Q: A lone phenylalanine sits in a loop at this site, alongside helical leucines and basic side chains. What suits such a surface? The target is a DUF374 domain-containing protein from Thermodesulfobacteriota, and the binder is an 84-residue minibinder.

Target: MTLKINQILASRSAQLLLYKFIRLYSLTYRLEVQNEGEWLDDYLHNNASIVLCVHHQQFFPAIRYFQRYKKYKPGLMISQSKDGEFIAGVANRSGWTTVRGSSSKGGQEALKGMIDHLAMYRLAGHIIDGPRGPFGVVKPGAIRLAHATNSAIVPFYTRTDRAWYARSWDKFSLPKPFSKVVLRFGEKIVFQQTDTSEAFEAQRKALEEIMFHGNEKLKADVR

Starting binder: SKEEEEHRLEIITLLKEEFSETLDMIIKMVGGNKKLRKELVNLVFEIFKGMSKAFFENGLITGKDFDDLVEEFSRIKKEKLKEN

In silico complex, binder last:
Amino acid sequence: MTLKINQILASRSAQLLLYKFIRLYSLTYRLEVQNEGEWLDDYLHNNASIVLCVHHQQFFPAIRYFQRYKKYKPGLMISQSKDGEFIAGVANRSGWTTVRGSSSKGGQEALKGMIDHLAMYRLAGHIIDGPRGPFGVVKPGAIRLAHATNSAIVPFYTRTDRAWYARSWDKFSLPKPFSKVVLRFGEKIVFQQTDTSEAFEAQRKALEEIMFHGNEKLKADVR
Amino acid sequence: SKEEEEHRLEIITLLKEEFSETLDMIIKMVGGNKKLRKELVNLVFEIFKGMSKAFFENGLITGKDFDDLVEEFSRIKKEKLKEN
Repeated sequence: MTLKINQILASRSAQLLLYKFIRLYSLTYRLEVQNEGEWLDDYLHNNASIVLCVHHQQFFPAIRYFQRYKKYKPGLMISQSKDGEFIAGVANRSGWTTVRGSSSKGGQEALKGMIDHLAMYRLAGHIIDGPRGPFGVVKPGAIRLAHATNSAIVPFYTRTDRAWYARSWDKFSLPKPFSKVVLRFGEKIVFQQTDTSEAFEAQRKALEEIMFHGNEKLKADVR
Repeated sequence: SKEEEEHRLEIITLLKEEFSETLDMIIKMVGGNKKLRKELVNLVFEIFKGMSKAFFENGLITGKDFDDLVEEFSRIKKEKLKEN
């Protein structure tokens, strides 16, 4: 039986090789990290529960740095798609716990799993514009998770002085080898519980605006 | 600086670990074909040597680091080929 290309790309060996390539490739760039101390100190010393949030475009350059959080057992909610399988493979090999639904409507199941994870380990990551975008539009999941767990949201951004950008919806950023990459954490955001859908939507829009402006400010700072 | 030293050590550590693990994977994938195994192991050695040279040429590791890495890759390669 001849394996098809899709079966090869999904194989355990191919995922491992791609993970190894990602690790080695990311070591070529010079990483500068900004504003980590405040949220990390709260996590370590003030028992804070933290959800790190990023646009889909910008997560790749951060993967190398985030391996150091392995000892904190951070969680990542992953979709059931083939893209989700790839991301899950990379995350698990980086020491992150992946949380996935077990059914075709696994979104609620995955959210419940993330709530349980944050109750125990207090650190999670979330890609806020979802697996299919549109770019920069905040989905409700991060805020729902923050409400359910009394977690603070900490956005983060990456920018490089030299990159290739994909033409896809997420305008995926691939730093050129040996370029400078800046990883900037934004200010901690605490969203109070809401009683109405209008109040929740206002929070979603506020997060969307904060992350848009944070991204634009980093873009201006890294020329 | 402290950040530059941390990055340097991260490069050195990862290159050694990934080289050894990649050789184990290649040996497992090719099975008992000793000629193919030796050719692929030598190719991986040259690839890792080239990557280490690029890190040195871009100022991320020292010349001594590069020499030490190549020496370690050679030792690992001999060990993996000797077992079979």

A: That phenylalanine, target F178, meets the binder's second helix and the following loop. The first helix runs along target L24 and L27 and the positively charged K20, R23 and R64. All structures and effects on binding here are computed, not measured. Each design swaps binder residues in the reference, the best design so far.

Q: Do T22->I and F55->H leave binding unchanged?

A: Yes, predicted binding is about the same, so the reference stays. In helix 1, I22 rests against target K20, which threonine only grazed. In helix 2, H55 keeps target F178 but loses L27 and T28, and binder M51 leaves target L24. Gains and losses may cancel.

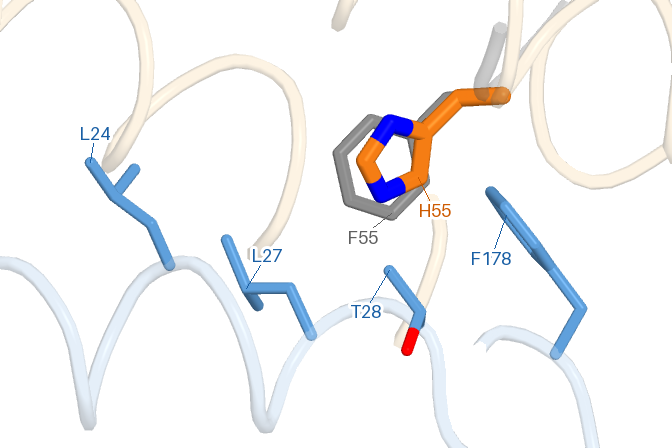
F55->H, old side chain gray and new orange, with target L24, L27, T28 and F178 in blue. Throughout, dashed lines are the polar contacts of just the one model drawn; the text goes by what most predictions agree on, which may be fewer bonds.

Q: How would you describe the impact of L15->F with F55->H?

A: Negative, the prediction says, so neither is kept. F15 in helix 1 adds target L27 to leucine's contact with L24, but H55 again holds only target F178, and binder E18 no longer nestles against target K20.

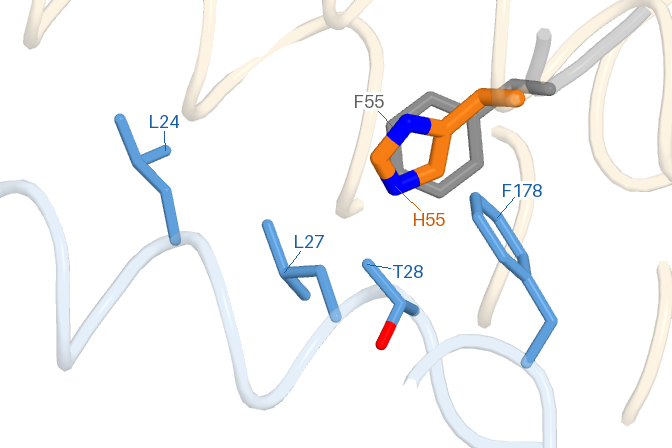
F55->H beside target L24, L27, T28 and F178.

Q: With M25->T and N58->W, would the complex be more or less stable?

A: Far less stable, as modelled, with no reliable placement. M25 in helix 1 covered target L16, L17 and K20, while N58 in helix 2 met target R30 and F178. Threonine may be too short, or tryptophan too bulky.

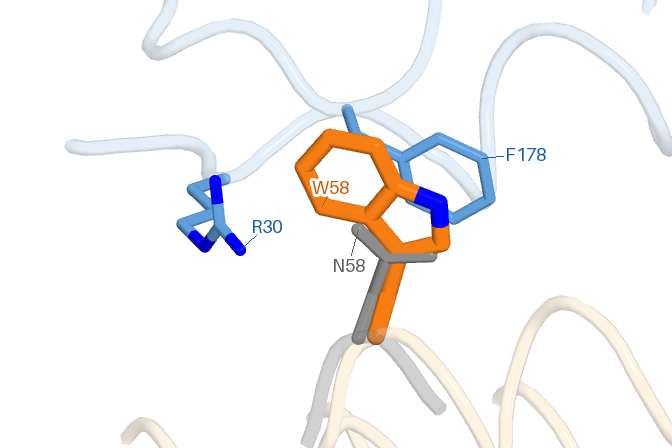
N58->W near target R30 and F178.

Q: I'm worried M25->I and N58->K might wreck binding. Should I be?

A: No, predicted binding hardly moves, and the reference stands. Both keep the old contacts, including position 58's backbone hydrogen bond to target R30, which needs no particular side chain. Binder E10 gains a salt bridge to target R64, while binder L14 loses target L24.

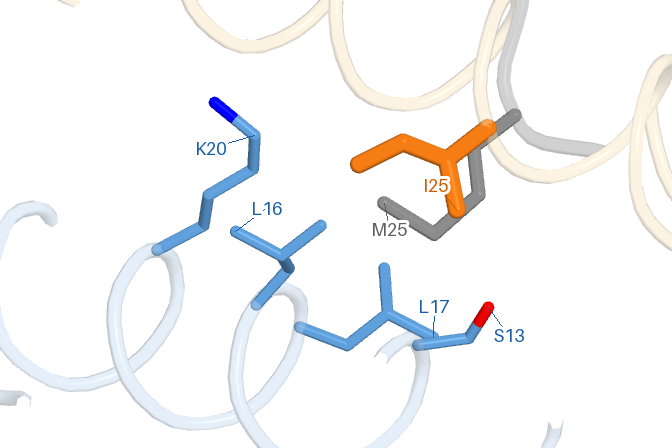
M25->I among target S13, L16, L17 and K20.

Q: Does the design with E10->A and I11->L retain less affinity than the reference?

A: Yes, far less is predicted, and its pose is uncertain. Both original helix 1 residues leaned on target L27, so shortening one and reshaping the other may spoil that fit.

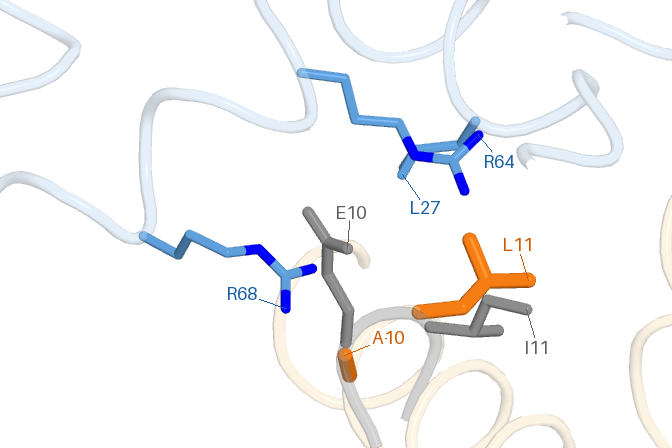
E10->A and I11->L with target L27, R64 and R68.

Q: Do L14->P and E18->I leave binding unchanged?

A: No, computed binding goes down, and no dependable pose emerges. L14 touched target R23, L24 and L27, and E18 formed salt bridges with target K20 and R23. Proline could distort helix 1, and isoleucine cannot pair with those charges.

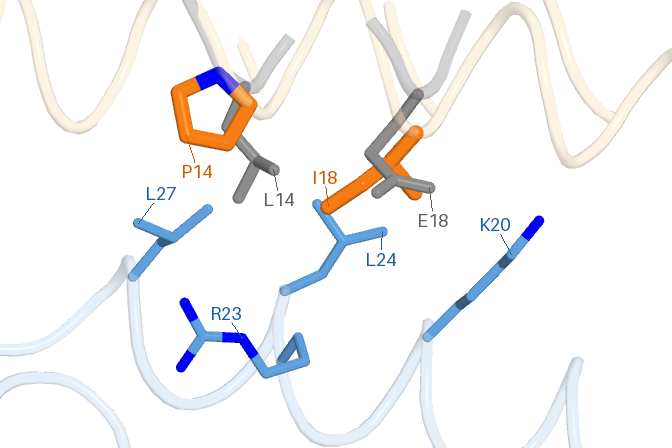
L14->P and E18->I facing target K20, R23, L24 and L27.

Q: What is the impact of E18->Q with M25->Q?

A: Negligible in the prediction, so neither carries forward. Q18 trades its salt bridges for a hydrogen bond to target K20's backbone, and Q25 only skims target L16, L17 and K20. The contacts don't explain why this costs so little.

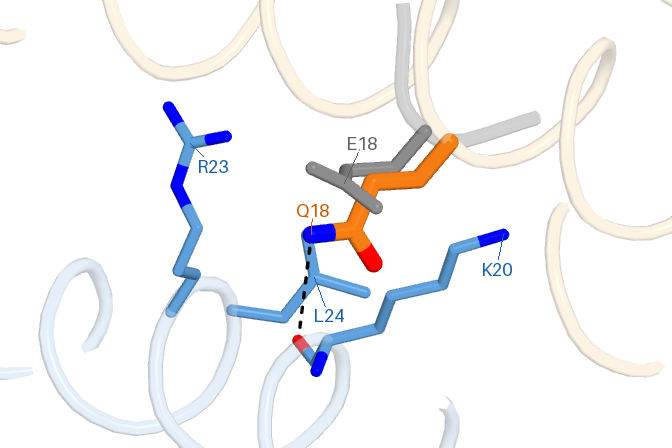
E18->Q beside target K20, R23 and L24.

Q: Would L14->V and F55->H make the complex more or less stable?

A: Far more stable, as predicted, and this becomes the reference. The smaller V14 keeps target R23 and L27 but releases L24, while H55 holds target F178. Binder E10 and E17 gain salt bridges to target R64 and R23 respectively, and binder L15 reaches target L27, though binder E18 loses its packing against target K20. Valine may let helix 1 settle differently, but neither swap appears alone.

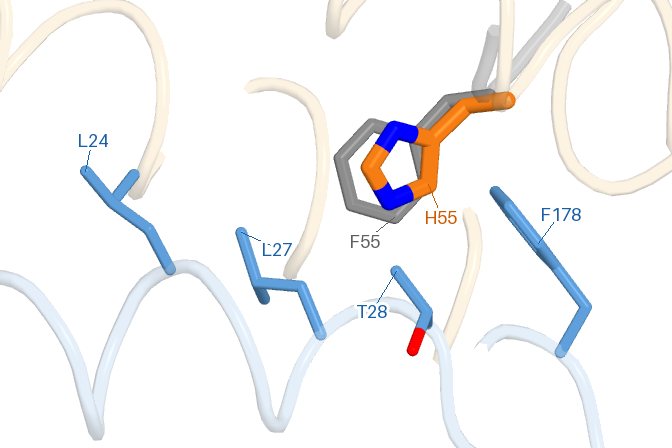
F55->H with target L24, L27, T28 and F178.

Q: Should I worry that E10->D and E17->Q might wreck binding?

A: Yes, binding is predicted to worsen. The shorter D10 loses target R64 and scarcely reaches L27, and Q17 reduces the salt bridge with target R23 to a hydrogen bond. A bridge gained between binder E6 and target R68 apparently cannot compensate.

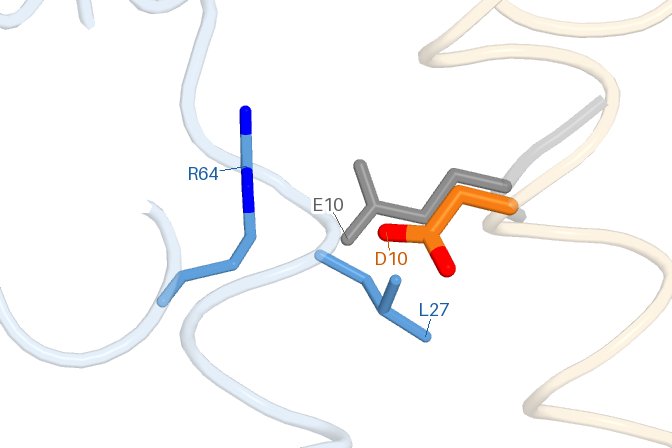
E10->D near target L27 and R64.

Q: Does the design with E18->Q and F48->M retain less affinity?

A: Yes, much less, as computed. Q18 hydrogen-bonds to target K20 but forfeits both salt bridges, and M48 in helix 2 loses the ring's contact with target L24. Binder L15 and E17 also let go of target L27 and R23, suggesting a wider loosening.

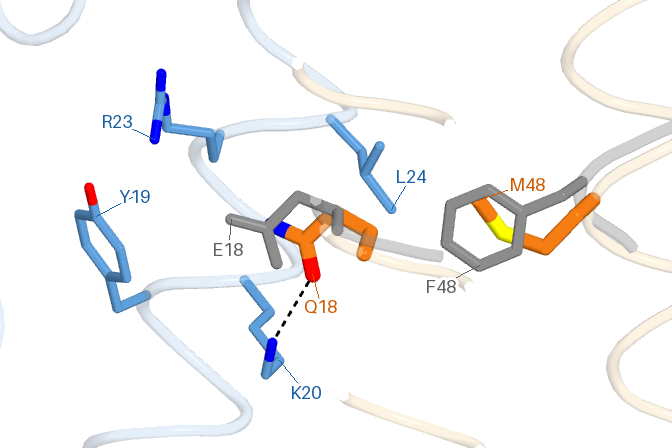
E18->Q and F48->M with target Y19, K20, R23 and L24.

Q: Is binding unchanged by E10->K and E18->Q?

A: No, predicted binding falls sharply, leaving no trustworthy pose. Lysine puts a positive charge where glutamate paired with target R64, probably repelling it, while Q18 removes a charge facing target K20 and R23.

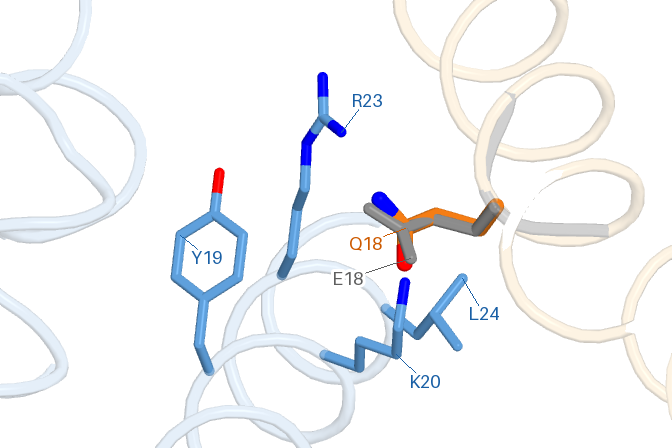
E18->Q laid onto the reference's pose, near target Y19, K20, R23 and L24.

Q: How would you describe the impact of L15->F with T22->I?

A: Positive, by prediction, and both join the reference. F15 spans target L24 and L27 where leucine touched only L27, and I22 lies more fully against target K20. Binder E6, H7 and E10 add contacts with target R68, L27 and R64 respectively. Both swaps appeared earlier in designs that gained nothing, so context seems to matter.

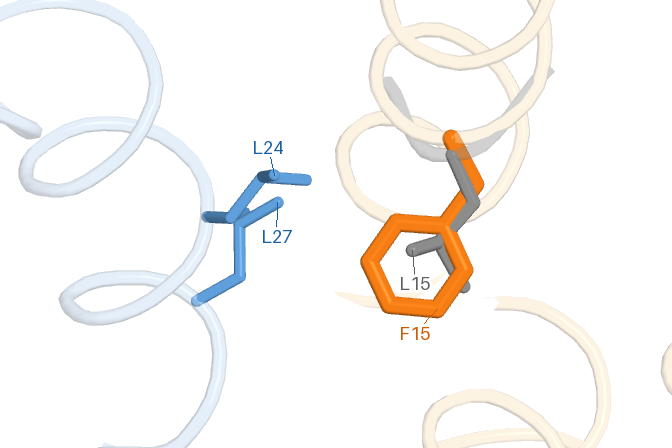
L15->F beside target L24 and L27.

Q: If K28->P and E39->K went in, would the complex be more or less stable?

A: More stable, as modelled, so both carry forward. Neither position 28 in helix 1 nor 39 in helix 2 touches the target steadily, before or after, so the contacts offer no explanation.

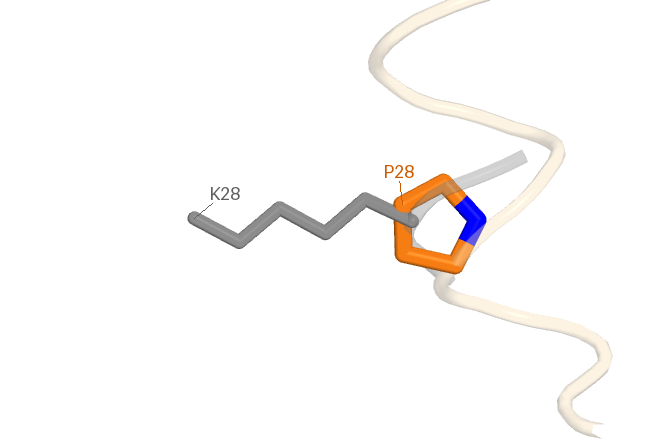
K28->P, with no target residue close enough to draw.

Q: I'm worried about I22->Q and N58->E. Should I be?

A: Yes, binding is expected to weaken. E58 adds a salt bridge to target R30, but Q22 merely brushes target K20 and L24, and binder H7 and L60 lose packing against target L27 and T28. The lost packing may outweigh the new charge pair.

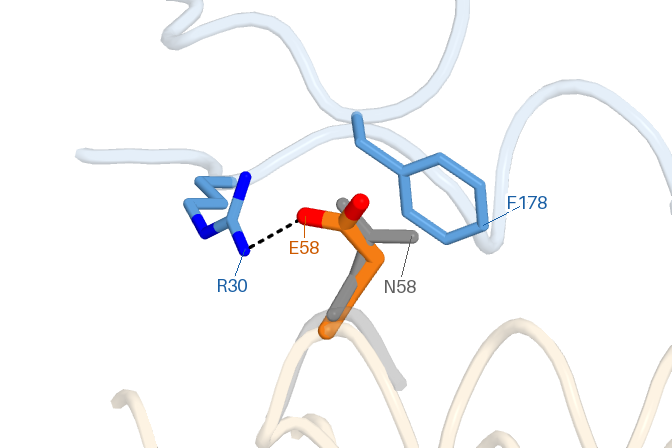
N58->E with target R30 and F178.

Q: Does the design with H55->P and L60->N hold less affinity than the reference?

A: Yes, far less is predicted, with no clear placement. H55 and the loop residue L60 both met target T28 and F178, and L60 also reached target R30. Proline may disrupt helix 2, while asparagine removes a hydrophobic surface.

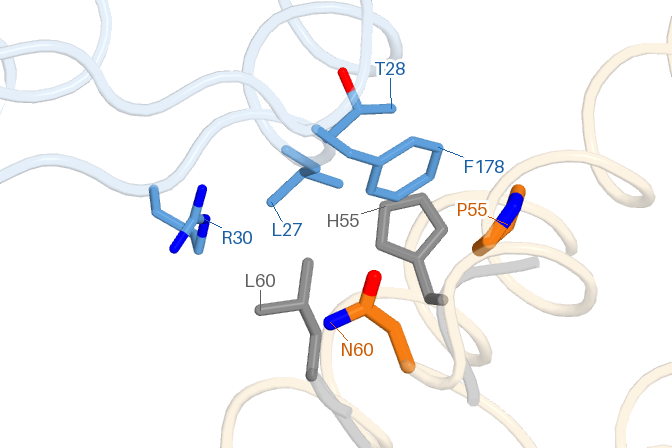
H55->P and L60->N near target L27, T28, R30 and F178.

Q: Do H55->V and L60->Q leave binding unchanged?

A: No, modelled binding drops. Both keep target F178 but stop packing against T28, although Q60 hydrogen-bonds to its backbone. Position 60 also loses target R30, and binder E10 its bridge to target R64. This patch may prefer a snug fit to an added polar bond.

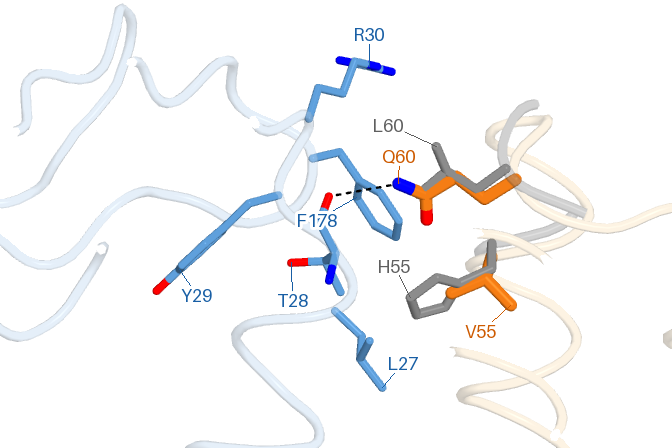
H55->V and L60->Q with target L27, T28, Y29, R30 and F178.

Q: What impact do E17->Y and M25->Q have?

A: A strongly negative one is predicted. Y17 gives up the salt bridge to target R23, Q25 keeps target L16 but not L17 or K20, and binder E21 loses its bridge to target K20. M25->Q was tolerated earlier, which hints at Y17, but that was in a different background.

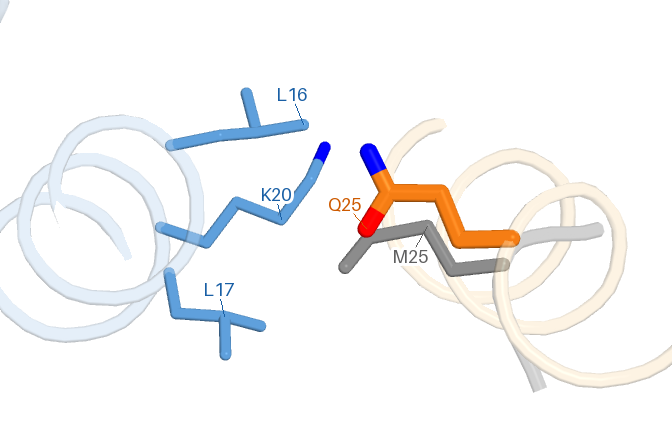
M25->Q beside target L16, L17 and K20.

Q: Which design comes out best overall?

A: The one carrying L14->V, L15->F, T22->I, K28->P, E39->K and F55->H. It is predicted to bind far better than the start, with a confidently modelled interface.

Final binder: SKEEEEHRLEIITVFKEEFSEILDMIIPMVGGNKKLRKKLVNLVFEIFKGMSKAHFENGLITGKDFDDLVEEFSRIKKEKLKEN

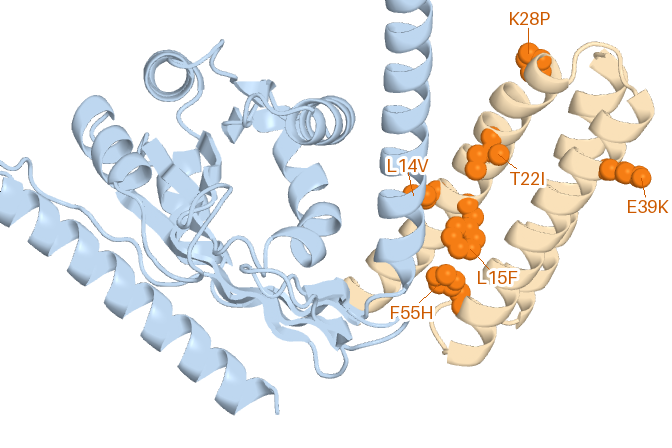
The final complex, target pale blue and binder pale orange, with side chains that differ from the start as orange spheres.

Q: So what does this target want from a binder?

A: The predictions favor a hydrophobic strip edged with acids. Binder I11, V14, F15, F48 and M51 cover target L24 and L27, and binder I22 and M25 extend the strip over target K20, L16 and L17. Binder glutamates at 10, 17, 18 and 21 pair with target R64, R23 and K20. Around target F178, the favored binder residues are a small A54, the ring of H55, N58 with its backbone hydrogen bond, and a hydrophobic L60.

Because the swaps come in pairs, individual roles remain inferences. Still, the predictions argue against shortening binder E10 or reversing its charge, stripping the charge from E17, making positions 22 or 60 glutamine, and putting proline at the helical contact positions 14 or 55.